The target was the flagellar assembly factor FliW, from Myxococcota.

Target sequence: MTMPLGIPGFVQAQEFFLLDHRPGSMFRWLQCVNLPELAFVVVDPLTAIPDYPVDLVRRSVNFLDLDPDEDMIVLAICTVPPAPEPPTLNLLAPIGIGLTSRRGAQVVLHETGFGPREEFLPPRP

Starting binder sequence: MELLRIDRPDVRIRIYIDDDGNLVGTVTAKGDYGDDDEDDLAFLGLIREALVAAAREMLRRNIEDVDFDKATVEYERDGNTQRITIVFPRRR

The predicted pose of the binder on its target:
Amino acid sequence: MTMPLGIPGFVQAQEFFLLDHRPGSMFRWLQCVNLPELAFVVVDPLTAIPDYPVDLVRRSVNFLDLDPDEDMIVLAICTVPPAPEPPTLNLLAPIGIGLTSRRGAQVVLHETGFGPREEFLPPRP
Amino acid sequence: MELLRIDRPDVRIRIYIDDDGNLVGTVTAKGDYGDDDEDDLAFLGLIREALVAAAREMLRRNIEDVDFDKATVEYERDGNTQRITIVFPRRR
């Protein structure tokens, strides 16, 4: 898949692939091909926030010229720190990807109240 | 055709081109990597390392003949040994 504008801070990071971590896992990998060190864990933000504004993400990536009927997925970058700290999601700047065109972009959702380091805790006792 | 071999006491990583021209990465890990969320998070680091290594070998060797969008992952468990196989199929 292609991200024509790269990601913020890495405009040359334009070719990525998306890989499931394991069957049934909520985690996926977004790996840059041309900058190997850019390997991100990503999560569907609807897993954490059922009302996450995916329609706003769709509108925010209109510049990609996705087909009107094209399915899109939304991903949030997950930071997985050393063991005692919980993982966090960047709910402020999700990634929208058109499934047919395979074009995507990371966009900032201004004024939604979501932050770049929202704690994401799997079910706990 | 083997491109990279990493051997550590409890982890083995291999990157190679198979007979069909697919780029394959394997991670073989020995230890108590269970199904609970804590073990999933620890295992993510090993997979990240293998993905970075595979991408580096692709760039170093100018491998452009694989279809990244059709990559697959297979998991196998045999007792305390887990094996992950990532296949990047040859582009048609």

All structures and outcomes described here were computed rather than measured, with each design judged at its predicted interface.

The first step put isoleucine in place of the binder's Leu44, lysine in place of Val52 and histidine in place of Leu59. Put simply, these substitutions were predicted to make the binder stick less tightly. Leu44 had rested on the target's His21 and Trp29, Val52 on Pro36, and Leu59 on Asn34 and Pro36. The variant could not be placed confidently, so its contacts were unknown, and the starting design remained the parent sequence.

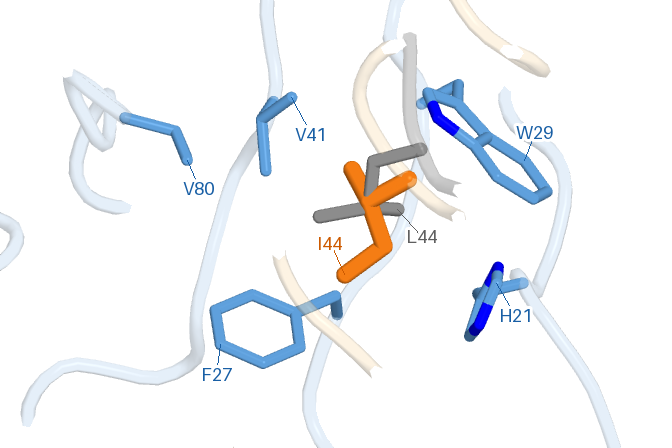
Isoleucine in place of Leu44 near the target's His21, Phe27 and Trp29, with the old side chain gray, the new one orange and target residues blue. Throughout, dashed lines are the polar contacts of just the one model drawn; some don't hold up in repeat predictions, and the text doesn't count them.

The second step tried valine in place of Asp40, methionine in place of Leu51 and glutamine in place of Leu59. After these substitutions, the predicted affinity was lower, and they were dropped. Asp40 had formed a salt bridge with the target's Arg22, which valine cannot do, and Leu51 had sat against Phe17, Leu19 and Trp29. With no reliable model of the complex, the lost charge was only one possible cause.

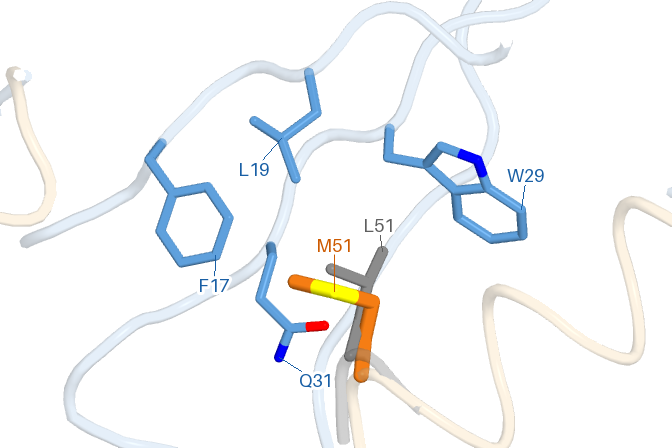
Methionine in place of Leu51, beside the target's Phe17, Leu19, Trp29 and Gln31.

Next came glycine in place of Val73, arginine in place of Tyr75 and leucine in place of Ile86, all on the binder's strands. If these substitutions were made, binding would probably be compromised, so the parent sequence stood. Val73 and Ile86 had covered the target's Leu19, while Tyr75 had hydrogen-bonded to His21 and leaned on Arg22. The new pose was uncertain, but glycine tends to destabilize strands, and arginine may have been unwelcome near Arg22.

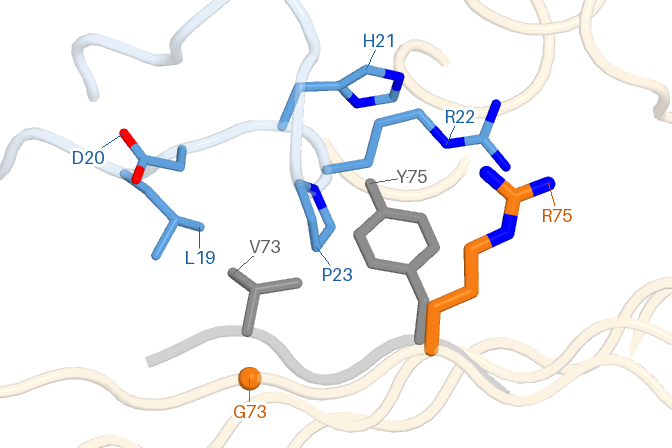
Arginine in place of Tyr75 and glycine in place of Val73, with the variant overlaid on the earlier pose beside target residues Leu19 to Pro23.

The fourth step introduced arginine in place of Leu41, isoleucine in place of Leu51 and tyrosine in place of Phe68. Together they were predicted to make the binder stick more tightly, and the variant became the parent sequence. Leu41, on the binder's first helix, had touched the target's Phe27 and Val80. Arginine kept Val80 and hydrogen-bonded to the backbone of Pro81 and Glu85, suggesting that this loop suited a long hydrogen-bond donor. Ile51 added the target's Gln31 to leucine's contacts, while Tyr68 met Phe17 and Val33 as phenylalanine had. The credit could not be divided among them.

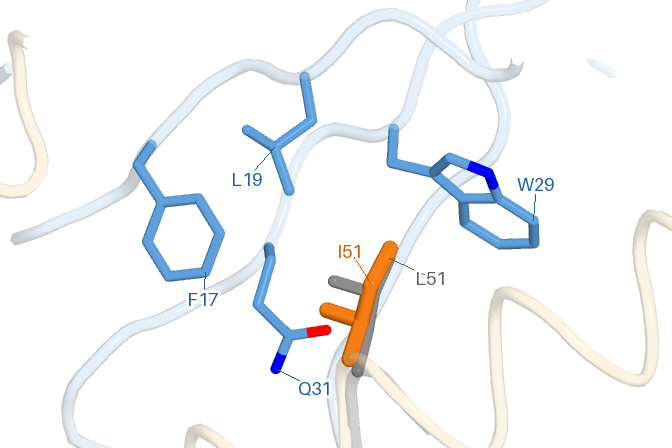
Isoleucine in place of Leu51, with the target's Phe17, Leu19, Trp29 and Gln31.

The fifth step placed phenylalanine in place of Leu44 and threonine in place of Val73. After this pair, the computed affinity was higher, and both were carried forward. Like leucine, Phe44 lay against the target's His21, Phe27 and Trp29, but it reached Val41 instead of Val80. A broad, flat ring plausibly fitted this aromatic patch better. Thr73 only grazed the target's stretch from Leu19 to Pro23, whereas valine had sat firmly on Leu19.

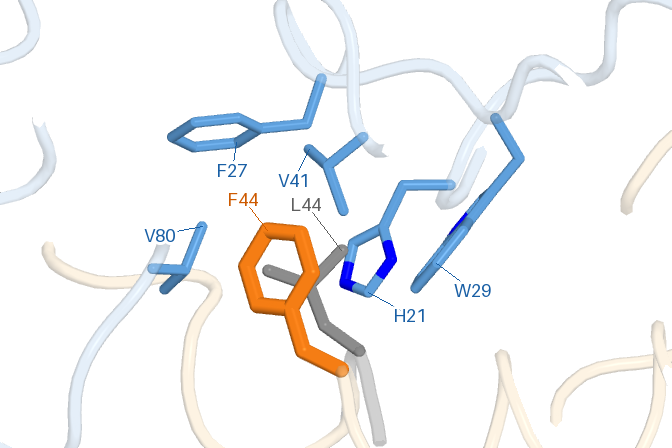
Phenylalanine in place of Leu44, among the target's His21, Phe27, Trp29, Val41 and Val80.

The sixth step tested tyrosine in place of Arg48 and leucine in place of Ile84. With these substitutions, binding would probably be severely compromised, and neither was kept. Tyr48 preserved arginine's contact with the target's Trp29 and its hydrogen bond to the Glu37 backbone, even adding Ala39. Ile84 had rested on the target's Arg22, whereas leucine merely brushed His21. These modest differences did not explain so large a drop.

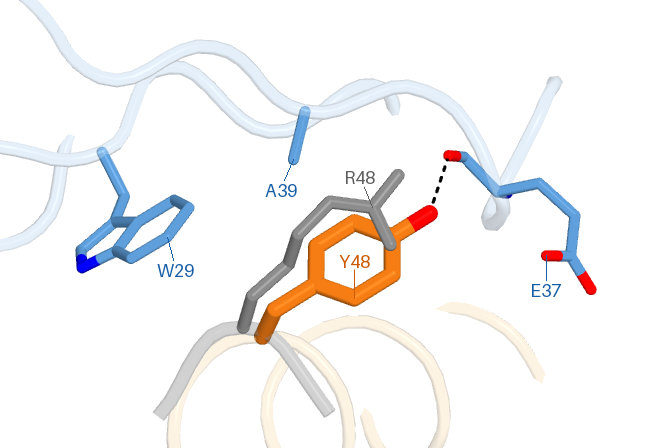
Tyrosine in place of Arg48, near the target's Trp29, Glu37 and Ala39.

The seventh step used tyrosine in place of Ile47 and threonine in place of Ile84. Put simply, the pair was expected to make the binder stick far less tightly, leaving the parent sequence unchanged. The isoleucines had supplied nonpolar contacts, Ile47 to the target's His21 and Trp29 and Ile84 to Arg22. No trustworthy pose emerged. Tyrosine may have been too bulky, although this step and the previous one also had the loss of Ile84 in common.

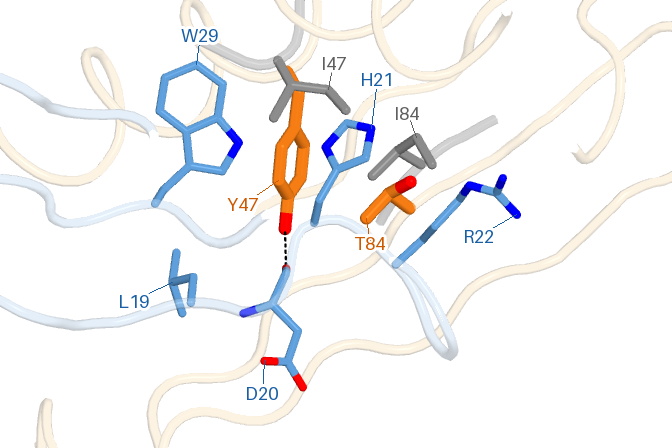
Tyrosine in place of Ile47 and threonine in place of Ile84, near the target's Leu19, His21, Arg22 and Trp29.

The eighth step brought leucine in place of Arg41, serine in place of Thr72 and leucine in place of Thr73. After these substitutions, the modelled affinity was much lower, and they were discarded. Arg41 had been hydrogen-bonding to the target's backbone at Pro81, Pro82 and Glu85, while both threonines made only glancing contacts. A leucine side chain cannot form such bonds, a plausible explanation that the uncertain pose could not confirm.

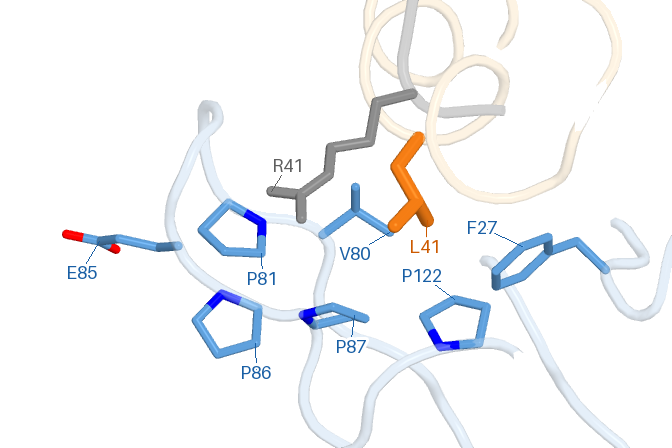
Leucine in place of Arg41, with the target's Phe27, Val80, Pro81 and Glu85.

The ninth step combined tyrosine in place of Phe44, methionine in place of Ile47 and serine in place of Ala55. If these were made, binding would probably be weakened, so the parent sequence was retained. Tyr44 kept the target's His21, Phe27 and Trp29 but lost Val41, perhaps because a hydroxyl was poorly suited to that nonpolar spot. Met47 touched the same residues as isoleucine. Ser55 held on to the target's Pro36 but gave up alanine's contact with Gln31.

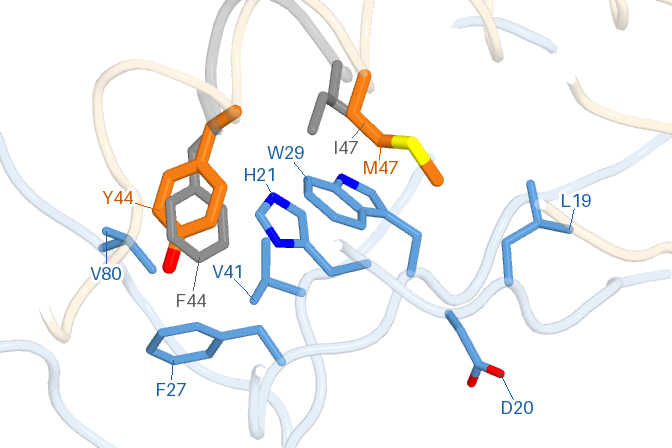
Tyrosine in place of Phe44 and methionine in place of Ile47, around the target's His21, Phe27, Trp29 and Val41.

The tenth step had valine in place of Ile51 and phenylalanine in place of Tyr68. These substitutions were predicted to make the binder stick much less tightly, and were set aside. Valine, one carbon shorter, still touched the target's Phe17, Leu19 and Gln31 but no longer reached Trp29, which may have left a gap. Phe68 made the same contacts as tyrosine, though a role for the missing hydroxyl could not be excluded.

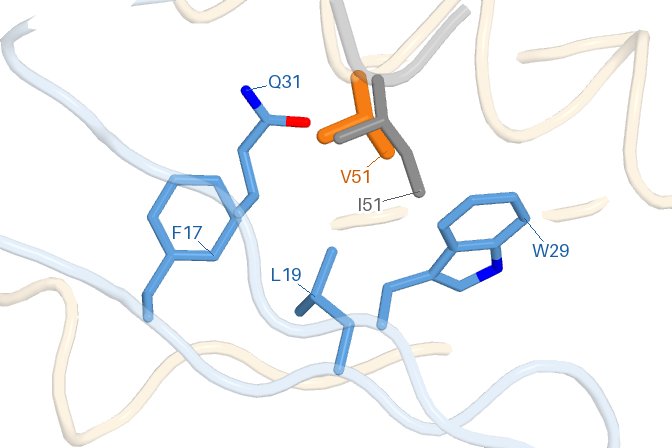
Valine in place of Ile51, facing the target's Phe17, Leu19, Trp29 and Gln31.

The eleventh step made one substitution, arginine in place of Val52. After it, the predicted affinity was higher, and this design became the parent sequence. Valine had scarcely reached the target's Gln31, Pro36 and Glu37. Arginine lay along Glu37 and formed a salt bridge with it, so its length and positive charge probably suited this acidic spot. The binder's Arg48 also gained hydrogen bonds to the target's Gln31 and Pro36 backbone.

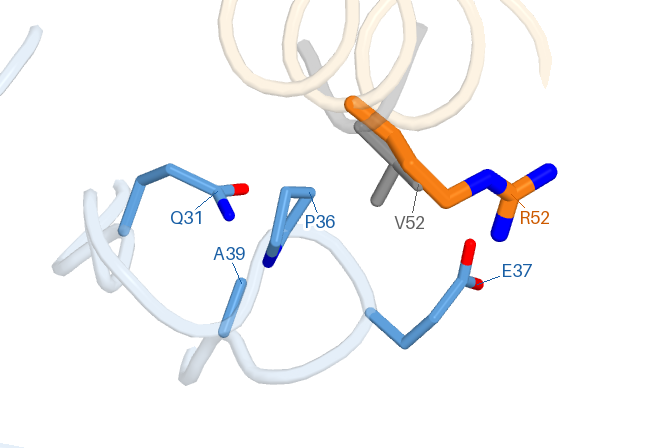
Arginine in place of Val52, beside the target's Gln31, Pro36, Glu37 and Ala39.

The twelfth step put glutamine in place of Arg41, leucine in place of Phe44 and methionine in place of Glu74. Were these substitutions made, binding would probably be badly compromised, and none was adopted. The shorter Gln41 kept a hydrogen bond to the target's Pro81 backbone but lost the one to Glu85, and Leu44 no longer reached the target's Val41. Met74 lacked glutamate's faint contact with Pro23. The binder's Arg48 also lost its hydrogen bonds to the target, so the cost may have been spread across several sites.

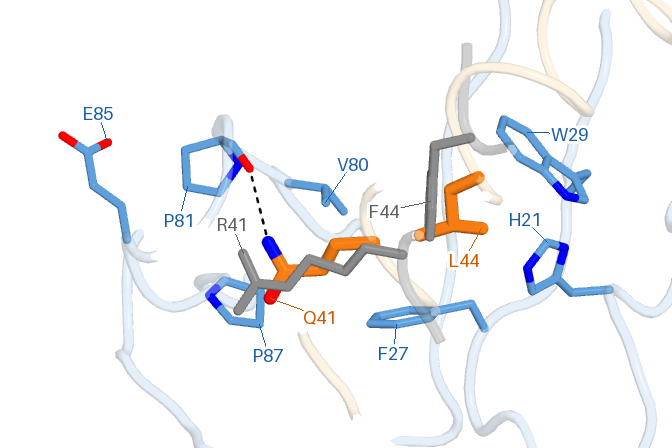
Glutamine in place of Arg41 and leucine in place of Phe44, with the target's Phe27, Trp29, Val80, Pro81 and Glu85.

The thirteenth step tried asparagine in place of both Asp36 and Arg41. Put simply, the binder was predicted to stick less tightly, and the parent sequence stayed. Asn36 brushed the target's Arg22 and Pro125, where aspartate had made no lasting contact. Asn41 only skimmed the target's Pro82 and Ala83, without arginine's backbone hydrogen bonds. Polarity apparently was not enough without the reach.

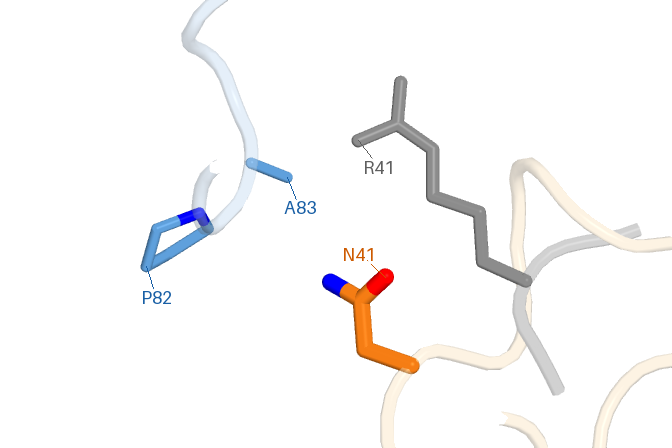
Asparagine in place of Arg41 near the target's Pro82 and Ala83, with the old binder overlaid on the new pose.

The fourteenth step introduced phenylalanine in place of Asp37, isoleucine in place of Ala55 and alanine in place of Lys70. After these substitutions, the computed affinity was higher, and all were carried forward. Asp37 had hardly touched the target's Arg22, whereas phenylalanine settled against Phe27, Val80, Pro87 and Pro122. Ile55 added the target's Phe17 to alanine's contacts with Gln31 and Pro36. Position 70 made no stable contact either way. Burying more nonpolar surface likely helped, even though the binder's Arg48 lost its recently gained hydrogen bonds.

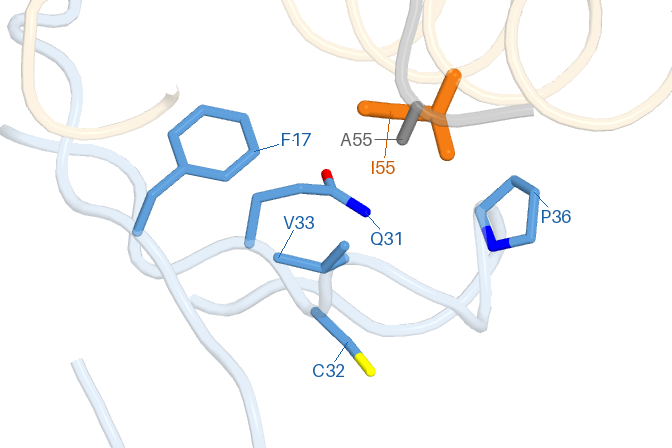
Isoleucine in place of Ala55, near the target's Phe17, Gln31, Val33 and Pro36.

The fifteenth step tested glutamate in place of Asp19 and lysine in place of both Arg48 and Arg91. If these were made, binding would probably be about the same, and the parent sequence was kept. Binder positions 19 and 91 had no steady contact with the target before or after. Lys48 still lay on the target's Trp29 but lacked the hydrogen bond to the Glu37 backbone, suggesting that this bond was dispensable.

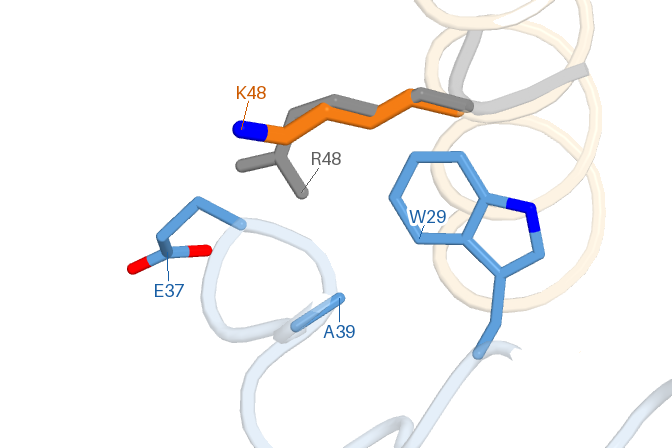
Lysine in place of Arg48, with the target's Trp29, Glu37 and Ala39.

The sixteenth step put arginine in place of Leu59. Put simply, the binder was expected to stick about as tightly as before, and leucine was retained. Leucine had rested on the target's Asn34 and Pro36, while arginine kept Pro36 and hydrogen-bonded to the backbone of Val33 and Asn34. The new bonds may only have repaid the cost of displacing water from these polar groups.

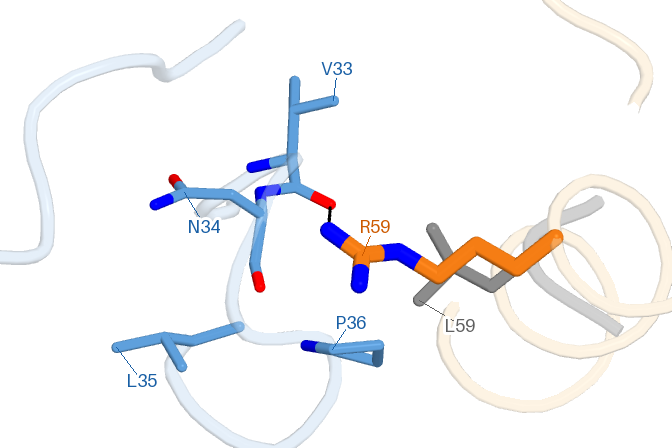
Arginine in place of Leu59, along target residues Val33 to Pro36.

The best design was the one from the fourteenth step, with a confidently modelled interface and far better predicted binding than the start.

Final binder sequence: MELLRIDRPDVRIRIYIDDDGNLVGTVTAKGDYGDDFEDDRAFFGLIREAIRAAIREMLRRNIEDVDYDAATTEYERDGNTQRITIVFPRRR

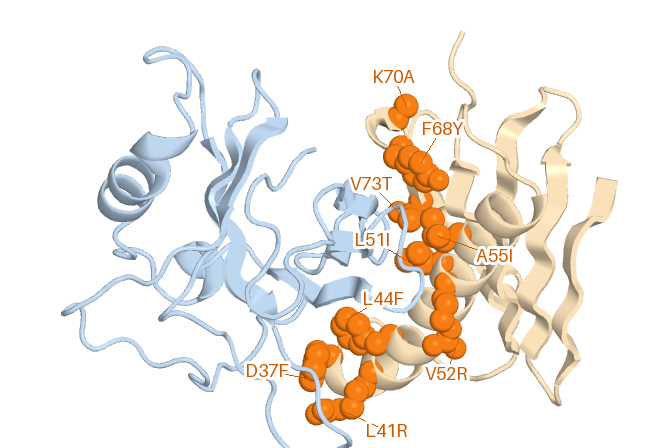
The final complex, with the target pale blue, the binder pale orange and side chains that differ from the start shown as orange spheres.

The predictions favored a helix presenting large nonpolar side chains to FliW: phenylalanine at binder position 37 against the target's Phe27, Val80 and nearby prolines, phenylalanine at 44 and isoleucine at 47 against His21 and Trp29, and isoleucines at 51 and 55 across Leu19, Trp29, Gln31 and Phe17. The binder's Tyr68, Ile86 and Phe88 helped cover the target's Phe17 and Leu19.

Around this core, the models favored arginine at binder position 41 for the backbone of the target's Pro81 to Glu85 loop, and arginines at 52 and 56 for Glu37. Binder aspartates 35 and 40 paired with the target's Arg22, and Asp69 with Arg102. Position 48 accepted lysine or arginine, and 59 leucine or arginine.

The predictions argued against shorter side chains at binder position 41, valine at 51, tyrosine at 44, 47 or 48, and replacing Ile84. Those warnings came from combined substitutions, as did most gains, and only the benefit of Arg52 was shown in isolation.